Substitutions in a minibinder against a Janibacter PqqD family protein

The target, a PqqD family protein from Janibacter: MTHWRIAPGVAWVGDAHRVALVDTRRGAQAVPMHVQAPFAALWTALGDGPVAQADLEVAAAGVVDEGEVVAFVASFVESLGGLGVVEEVTP

The starting 80-residue minibinder: SKSDEEIKKLILAAIKDLEKAIEKEKEKAKKNSGKYSDKYYGLLNHLIVLELALEMVSKNPKMKKFILEYIEAAYLYINN

Backbone model:
Amino acid sequence: MTHWRIAPGVAWVGDAHRVALVDTRRGAQAVPMHVQAPFAALWTALGDGPVAQADLEVAAAGVVDEGEVVAFVASFVESLGGLGVVEEVTP
Amino acid sequence: SKSDEEIKKLILAAIKDLEKAIEKEKEKAKKNSGKYSDKYYGLLNHLIVLELALEMVSKNPKMKKFILEYIEAAYLYINN
């Protein structure tokens, strides 16, 4: 079962409507990134720890149409995973 | 641990120092044909984050740790 987490070293503030984050691992060159709704809702669902893919899909069902849930979560993890701020966790 | 009021004071001080750094970059842009630096845009990003942090400081105790990390990141960016 795939689990996702906010990468260690990423600081963030916000809520389901808006999130600002900074990857402190980049040191003095770190520049904040902003995440808008509806992606912000999935970010806050990751919260403090690993979240199963299915639980991200439950969170997405609250912000996109049912037929769009799987693709929306896939887009979220691809985009933010590509930036290294969200990462897959294996048991 | 720091109180909400102590953290708000630190955020406001960092905002003030970011605003000073932004004015310095504006003056450099005047000498460079009005062309803003990457540093200028990064400073604006840090300012927007600290303004959000000021709004959020009382809402979630776990965010206080992240807010302190944001303040440190902002000063590293200003000074480097």
């Amino acid at each position: 079962m795939t689990h996702w987490r906010i990468a260690p070293g990423v600081a963030w503030v916000g809520d389901a409507h808006r999130v600002a984050l900074v990857d402190t691992r980049r040191g003095a060159q770190a520049v904040p990134m902003h995440v808008q709704a509806p992606f912000a809702a999935l970010w806050t669902a990751l919260g403090d720890g690993p979240v199963a893919q299915a639980d991200l899909e439950v969170a997405a069902a609250g912000v996109v149409d049912e037929g769009e849930v799987v693709a929306f979560v896939a887009s979220f993890v691809e985009s933010l995973g590509g930036l290294g701020v969200v990462e897959e966790v294996t048991p | 641990s720091k109180s909400d009021e102590e953290i708000k004071k630190l955020i406001l001080a960092a905002i003030k120092d970011l605003e000073k750094a932004i004015e310095k970059e504006k003056e450099k842009a005047k000498k460079n044909s009005g062309k803003y630096s990457d540093k200028y845009y990064g400073l604006l990003n840090h300012l927007i984050v600290l303004e959000l942090a000021l709004e959020m400081v009382s809402k979630n105790p776990k965010m206080k740790k992240f807010i302190l990390e944001y303040i440190e990141a902002a000063y590293l960016y200003i000074n480097n």

The site consists mainly of target strands, covering A11 to D15, R18 to V22 and H34, plus the loop from G27 to P32. The binder lays helices 2 and 3 across this largely nonpolar surface. Nothing here was measured: all structures and effects come from a structure prediction model. Each step modifies the current lead, initially the starting design.

1. V49I is a predicted loss for binding. On helix 2, V49 rests against target A20 and P32, but with isoleucine the model cannot place the binder reliably. The longer branched side chain may fit poorly, though there are no new contacts to check that against.

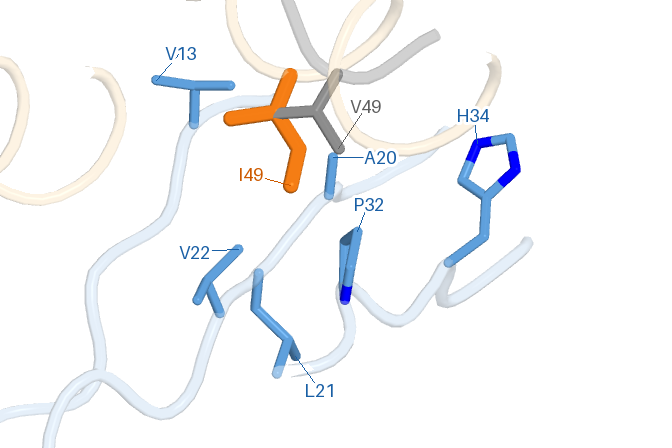
V49I, with the old side chain in gray, the new one in orange, and target residues including A20 and P32 in blue. Throughout, dashed lines are the polar contacts of just the one model drawn; the text follows the consensus of the predictions, so the two can differ.

2. Y70Q likely disfavors complex formation, according to the model. Y70 on helix 3 lies over target A11 to V13 and hydrogen-bonds to the backbone of target A20, L21 and V22. The variant has no dependable pose, perhaps because glutamine cannot replace the ring's broad packing surface.

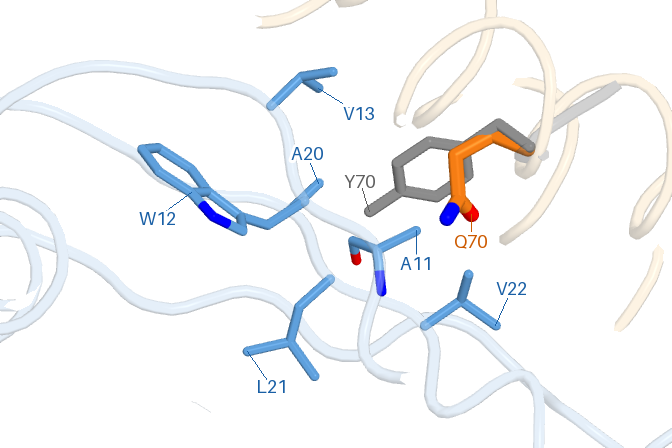
Y70Q laid onto the earlier design's pose, beside target A11 to V13 and A20 to V22.

3. The N45I/F66D variant's predicted binding underperforms the current lead. N45 touches target V31 and P32 and hydrogen-bonds to target H34, while F66 covers target A11 and W12. The variant's placement is uncertain. Losing the hydrogen bond or putting a charge against nonpolar residues could each be responsible.

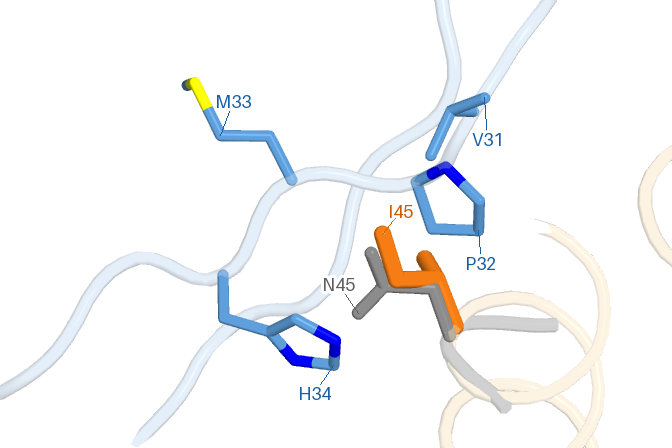
N45I laid onto the earlier design's pose, near target V31, P32 and H34.

4. I48D is a computed gain for binding and is carried forward. Binder I48 packs against target H34, whereas the aspartate only grazes it, and binder N45 loses its hydrogen bond to that histidine. A polar residue may suit this spot, but the contacts do not explain the gain.

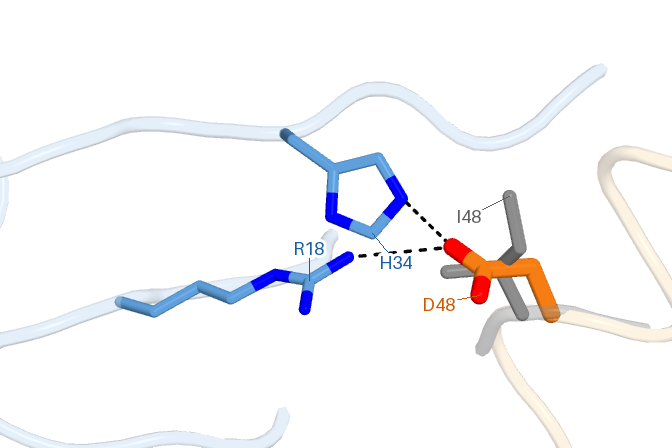
I48D beside target R18 and H34.

5. N45R/M56S is expected to disfavor complex formation. In the current lead, N45 meets target V31 and P32, hydrogen-bonding to the latter's backbone, and M56 touches target G14. No reliable pose emerges for the variant. Arginine may be too long or serine too short, and this step cannot separate them.

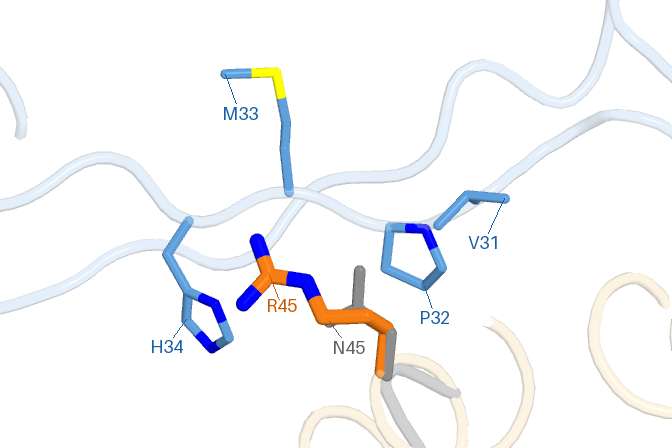
N45R with target V31, P32 and H34.

6. The V49W variant's modelled binding outperforms the current lead, which it replaces. Tryptophan keeps valine's contacts with target A20 and P32, reaches target A11 to V13, L21 and V22, and hydrogen-bonds to the A20 backbone. Binder L52 gains target V19 and A20, while binder Y70 gives up target A11 to V13. The indole appears to take over part of the tyrosine's nonpolar patch.

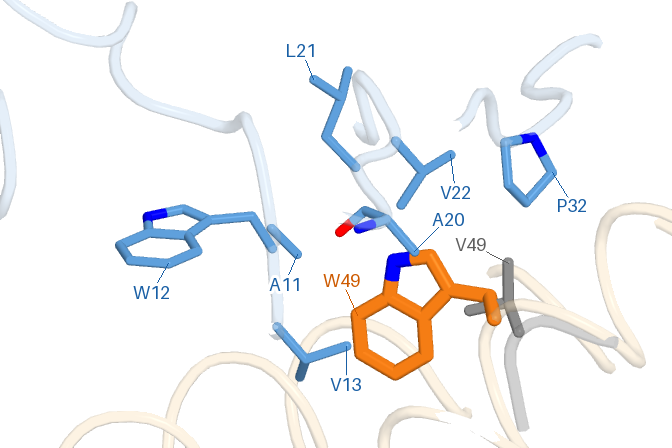
V49W among target A11 to V13, A20 to V22 and P32.

7. E55L is a loss for predicted binding. E55 on helix 2 forms a salt bridge with target R18, and leucine finds no lasting contact in its place. The missing charge pair is the probable cause.

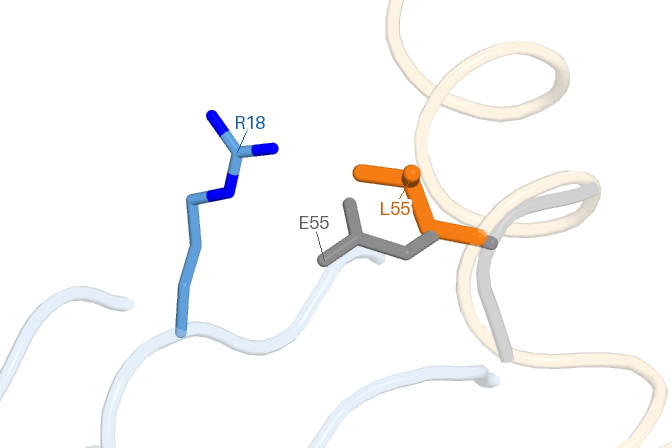
E55L next to target R18.

8. L52M/L76N is predicted to disfavor complex formation. Methionine keeps the partners of L52, target V13 and R18 to A20, although binder A53 loses target V13. On helix 3, L76 leans on target G27 and A28, while asparagine hardly reaches A28. Reduced nonpolar contact with the loop is a plausible cause, but neither substitution is tested alone.

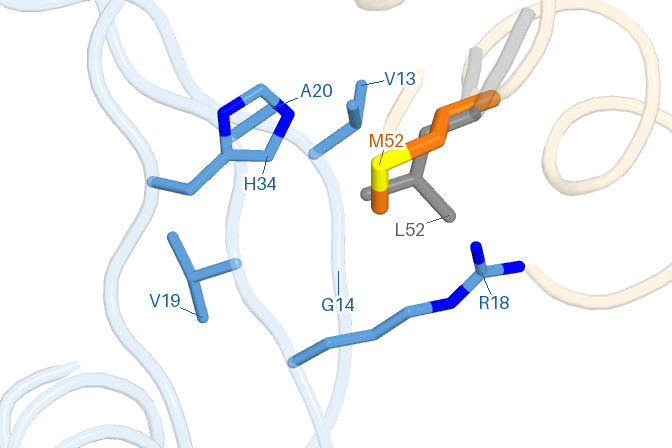
L52M with target V13, R18, V19 and A20.

9. The W49T variant's computed binding falls short of the current lead. Threonine retains target A20 and P32 and hydrogen-bonds to target H34, but gives up the indole's wider reach and backbone hydrogen bond. Binder Y70 returns to target A11 and W12, apparently without making up the difference.

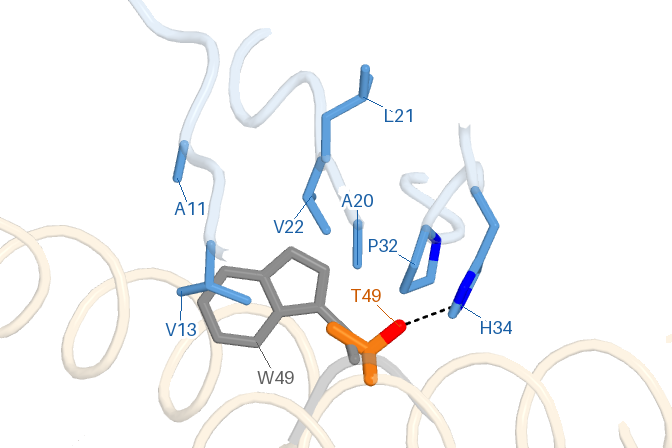
W49T near target V13, A20, P32 and H34.

10. M63W/F66P/Y70M is a predicted gain for binding, and all three helix 3 substitutions are kept. W63 adds target G14 to the W12 and V13 contacts that methionine makes. P66 touches target V13 instead of A11 and W12. M70 picks up those residues and target L21, keeping V22 and leaving P32, while binder W49 withdraws from target A11 and W12. The repacking seems to help as a whole, even though proline usually strains a helix.

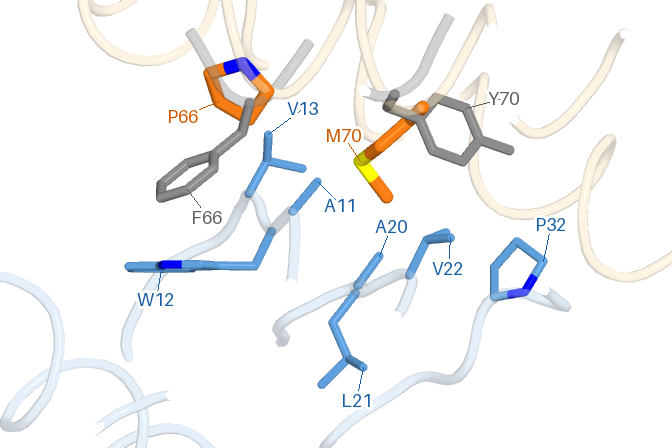
Y70M and F66P with target A11 to V13, L21 and V22.

11. E69L likely leaves complex formation unaffected in the model, so E69 stays. This helix 3 glutamate only brushes target A11. Leucine packs against it and binder L52 gains target R18, but binder P66 loses target V13, so the changes may cancel.

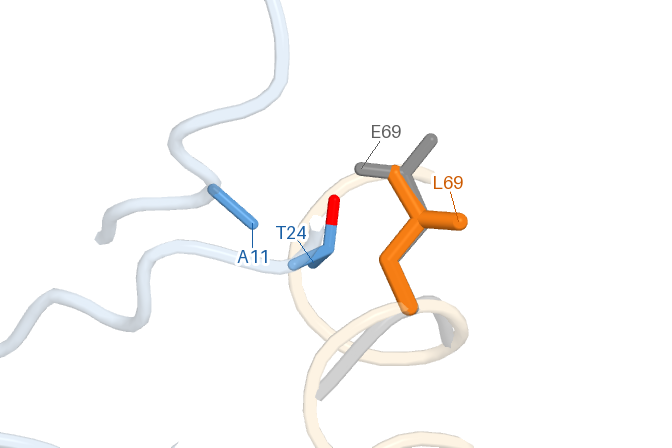
E69L beside target A11 and T24.

12. The G42Y/L52M/E69W variant's predicted binding falls far below the current lead. G42 and E69 only skim target V31 and A11, respectively, and L52 contacts target V13. The model finds no convincing placement for the variant. The new aromatics might crowd the interface, though L52M may also contribute.

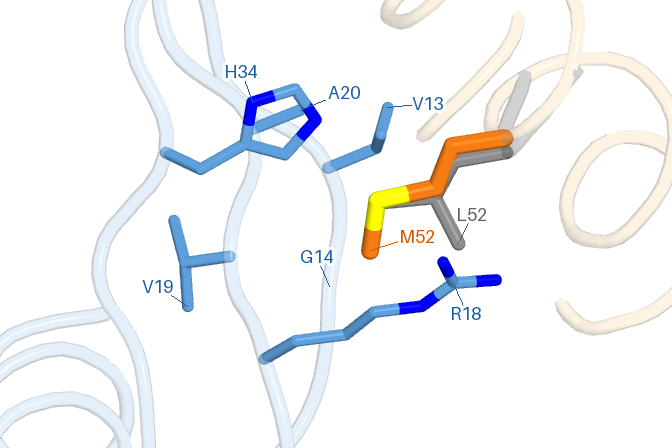
L52M near target V13, R18 to A20 and H34.

13. L76Y/Y77I is a large computed loss for binding. Y76 adds target G27 to leucine's contact with A28, but I77 fails to hold target V31 as Y77 does. Binder N45 also leaves V31, and binder H46 loses its hydrogen bond to the target A30 backbone. Together the substitutions seem to loosen the hold on the loop.

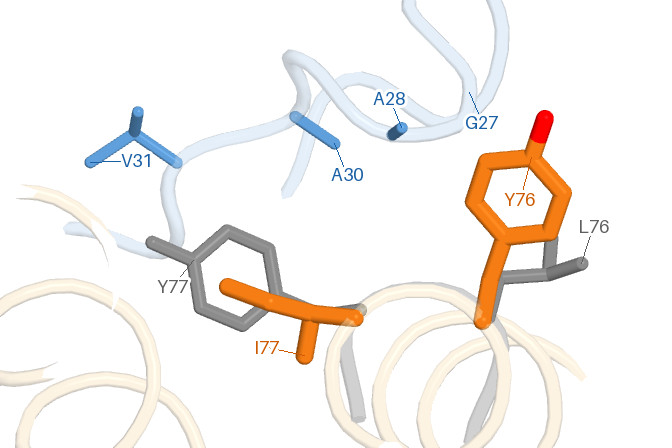
L76Y and Y77I along target G27, A28, A30 and V31.

14. E69R is expected to leave complex formation about unchanged and is not kept. Arginine trades a marginal contact with target A11 for a hydrogen bond to target T24, while binder P66 again loses target V13. Along with E69L, this suggests that position 69 is peripheral.

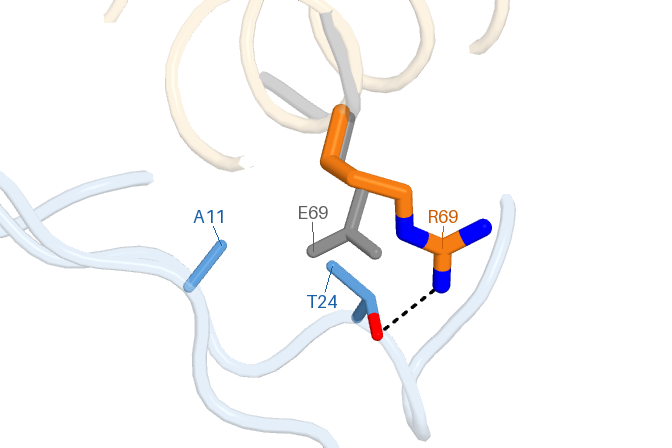
E69R beside target A11 and T24.

15. The W63I variant's modelled binding greatly underperforms the current lead. Tryptophan spans target W12, V13 and G14, whereas isoleucine reaches only V13, and binder P66 loses that residue. A broad, flat ring probably covers this strand better than a short, branched side chain.

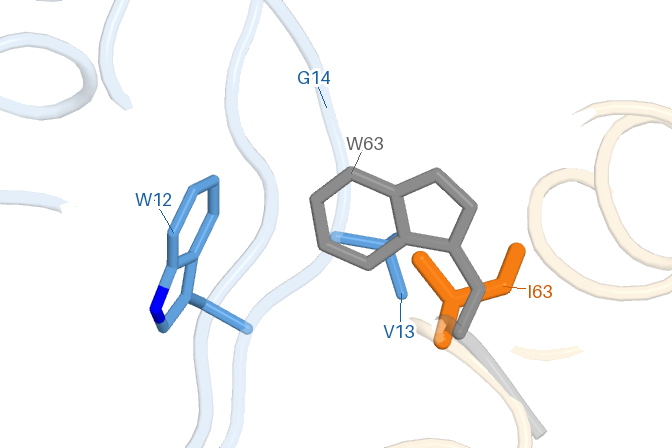
W63I against target W12, V13 and G14.

16. W49A/M56H is a large predicted gain for binding and is carried forward. A49 keeps only target P32, dropping V13 and A20. H56 retains methionine's contacts with target V13 and G14 and adds D15, a plausible polar partner. Binder L52 shifts from target V13 onto R18, V19 and A20. With helix 3 repacked, the indole at 49 may be dispensable, or histidine may outweigh its loss; the pair does not tell us which.

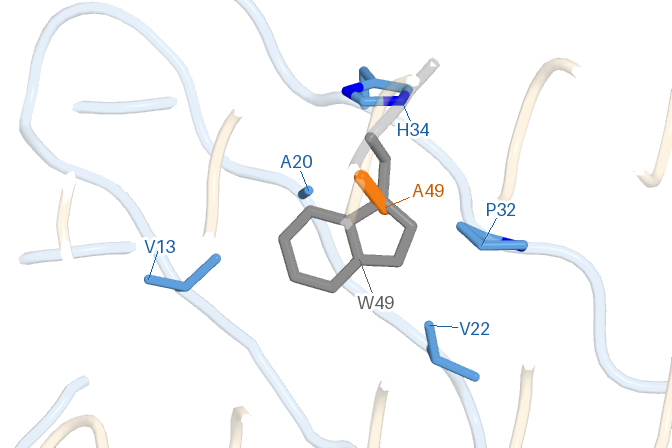
W49A with target V13, A20, V22, P32 and H34.

The best design overall carries I48D/W63-containing helix 3 changes and the last pair, in full I48D/V49A/M56H/M63W/F66P/Y70M, and is predicted to bind far better than the start: SKSDEEIKKLILAAIKDLEKAIEKEKEKAKKNSGKYSDKYYGLLNHLDALELALEHVSKNPKWKKPILEMIEAAYLYINN

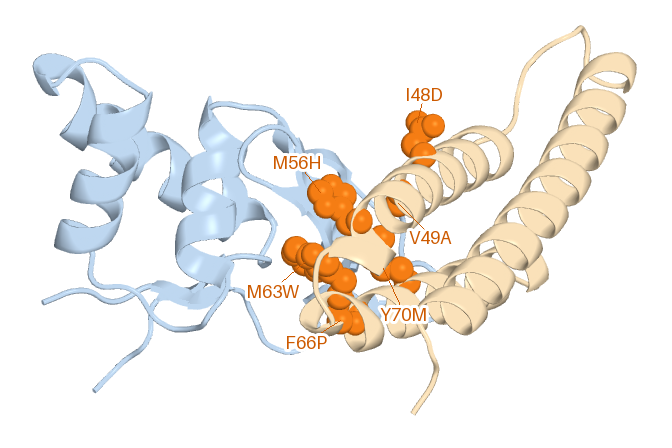
The final complex, with the target in pale blue, the binder in pale orange, and side chains that differ from the start as orange spheres.

Along the target strands, the predictions favor a broad aromatic at binder position 63 over target W12 to G14, supported by nonpolar packing from binder P66 and M70. On helix 2 they favor leucine at 52 against target R18 to A20, histidine at 56 near target D15, aspartate over isoleucine at 48, and glutamate over leucine at 55. Position 49 seems to depend on its neighbors: tryptophan does best alongside binder Y70, while alanine works with binder H56 and the repacked helix 3.

At the target loop, the predictions favor keeping binder H46 for its hydrogen bond to the A30 backbone, binder N45 and Y77 against target V31, and binder L76 and N80 against target A28. They argue against isoleucine at 63, isoleucine or threonine at 49, and glutamine at 70 in the backgrounds tried. The combinations that replace binder N45 or L76, or add aromatics at 42 and 69, also fare worse, and leucine or arginine at 69 brings no expected benefit.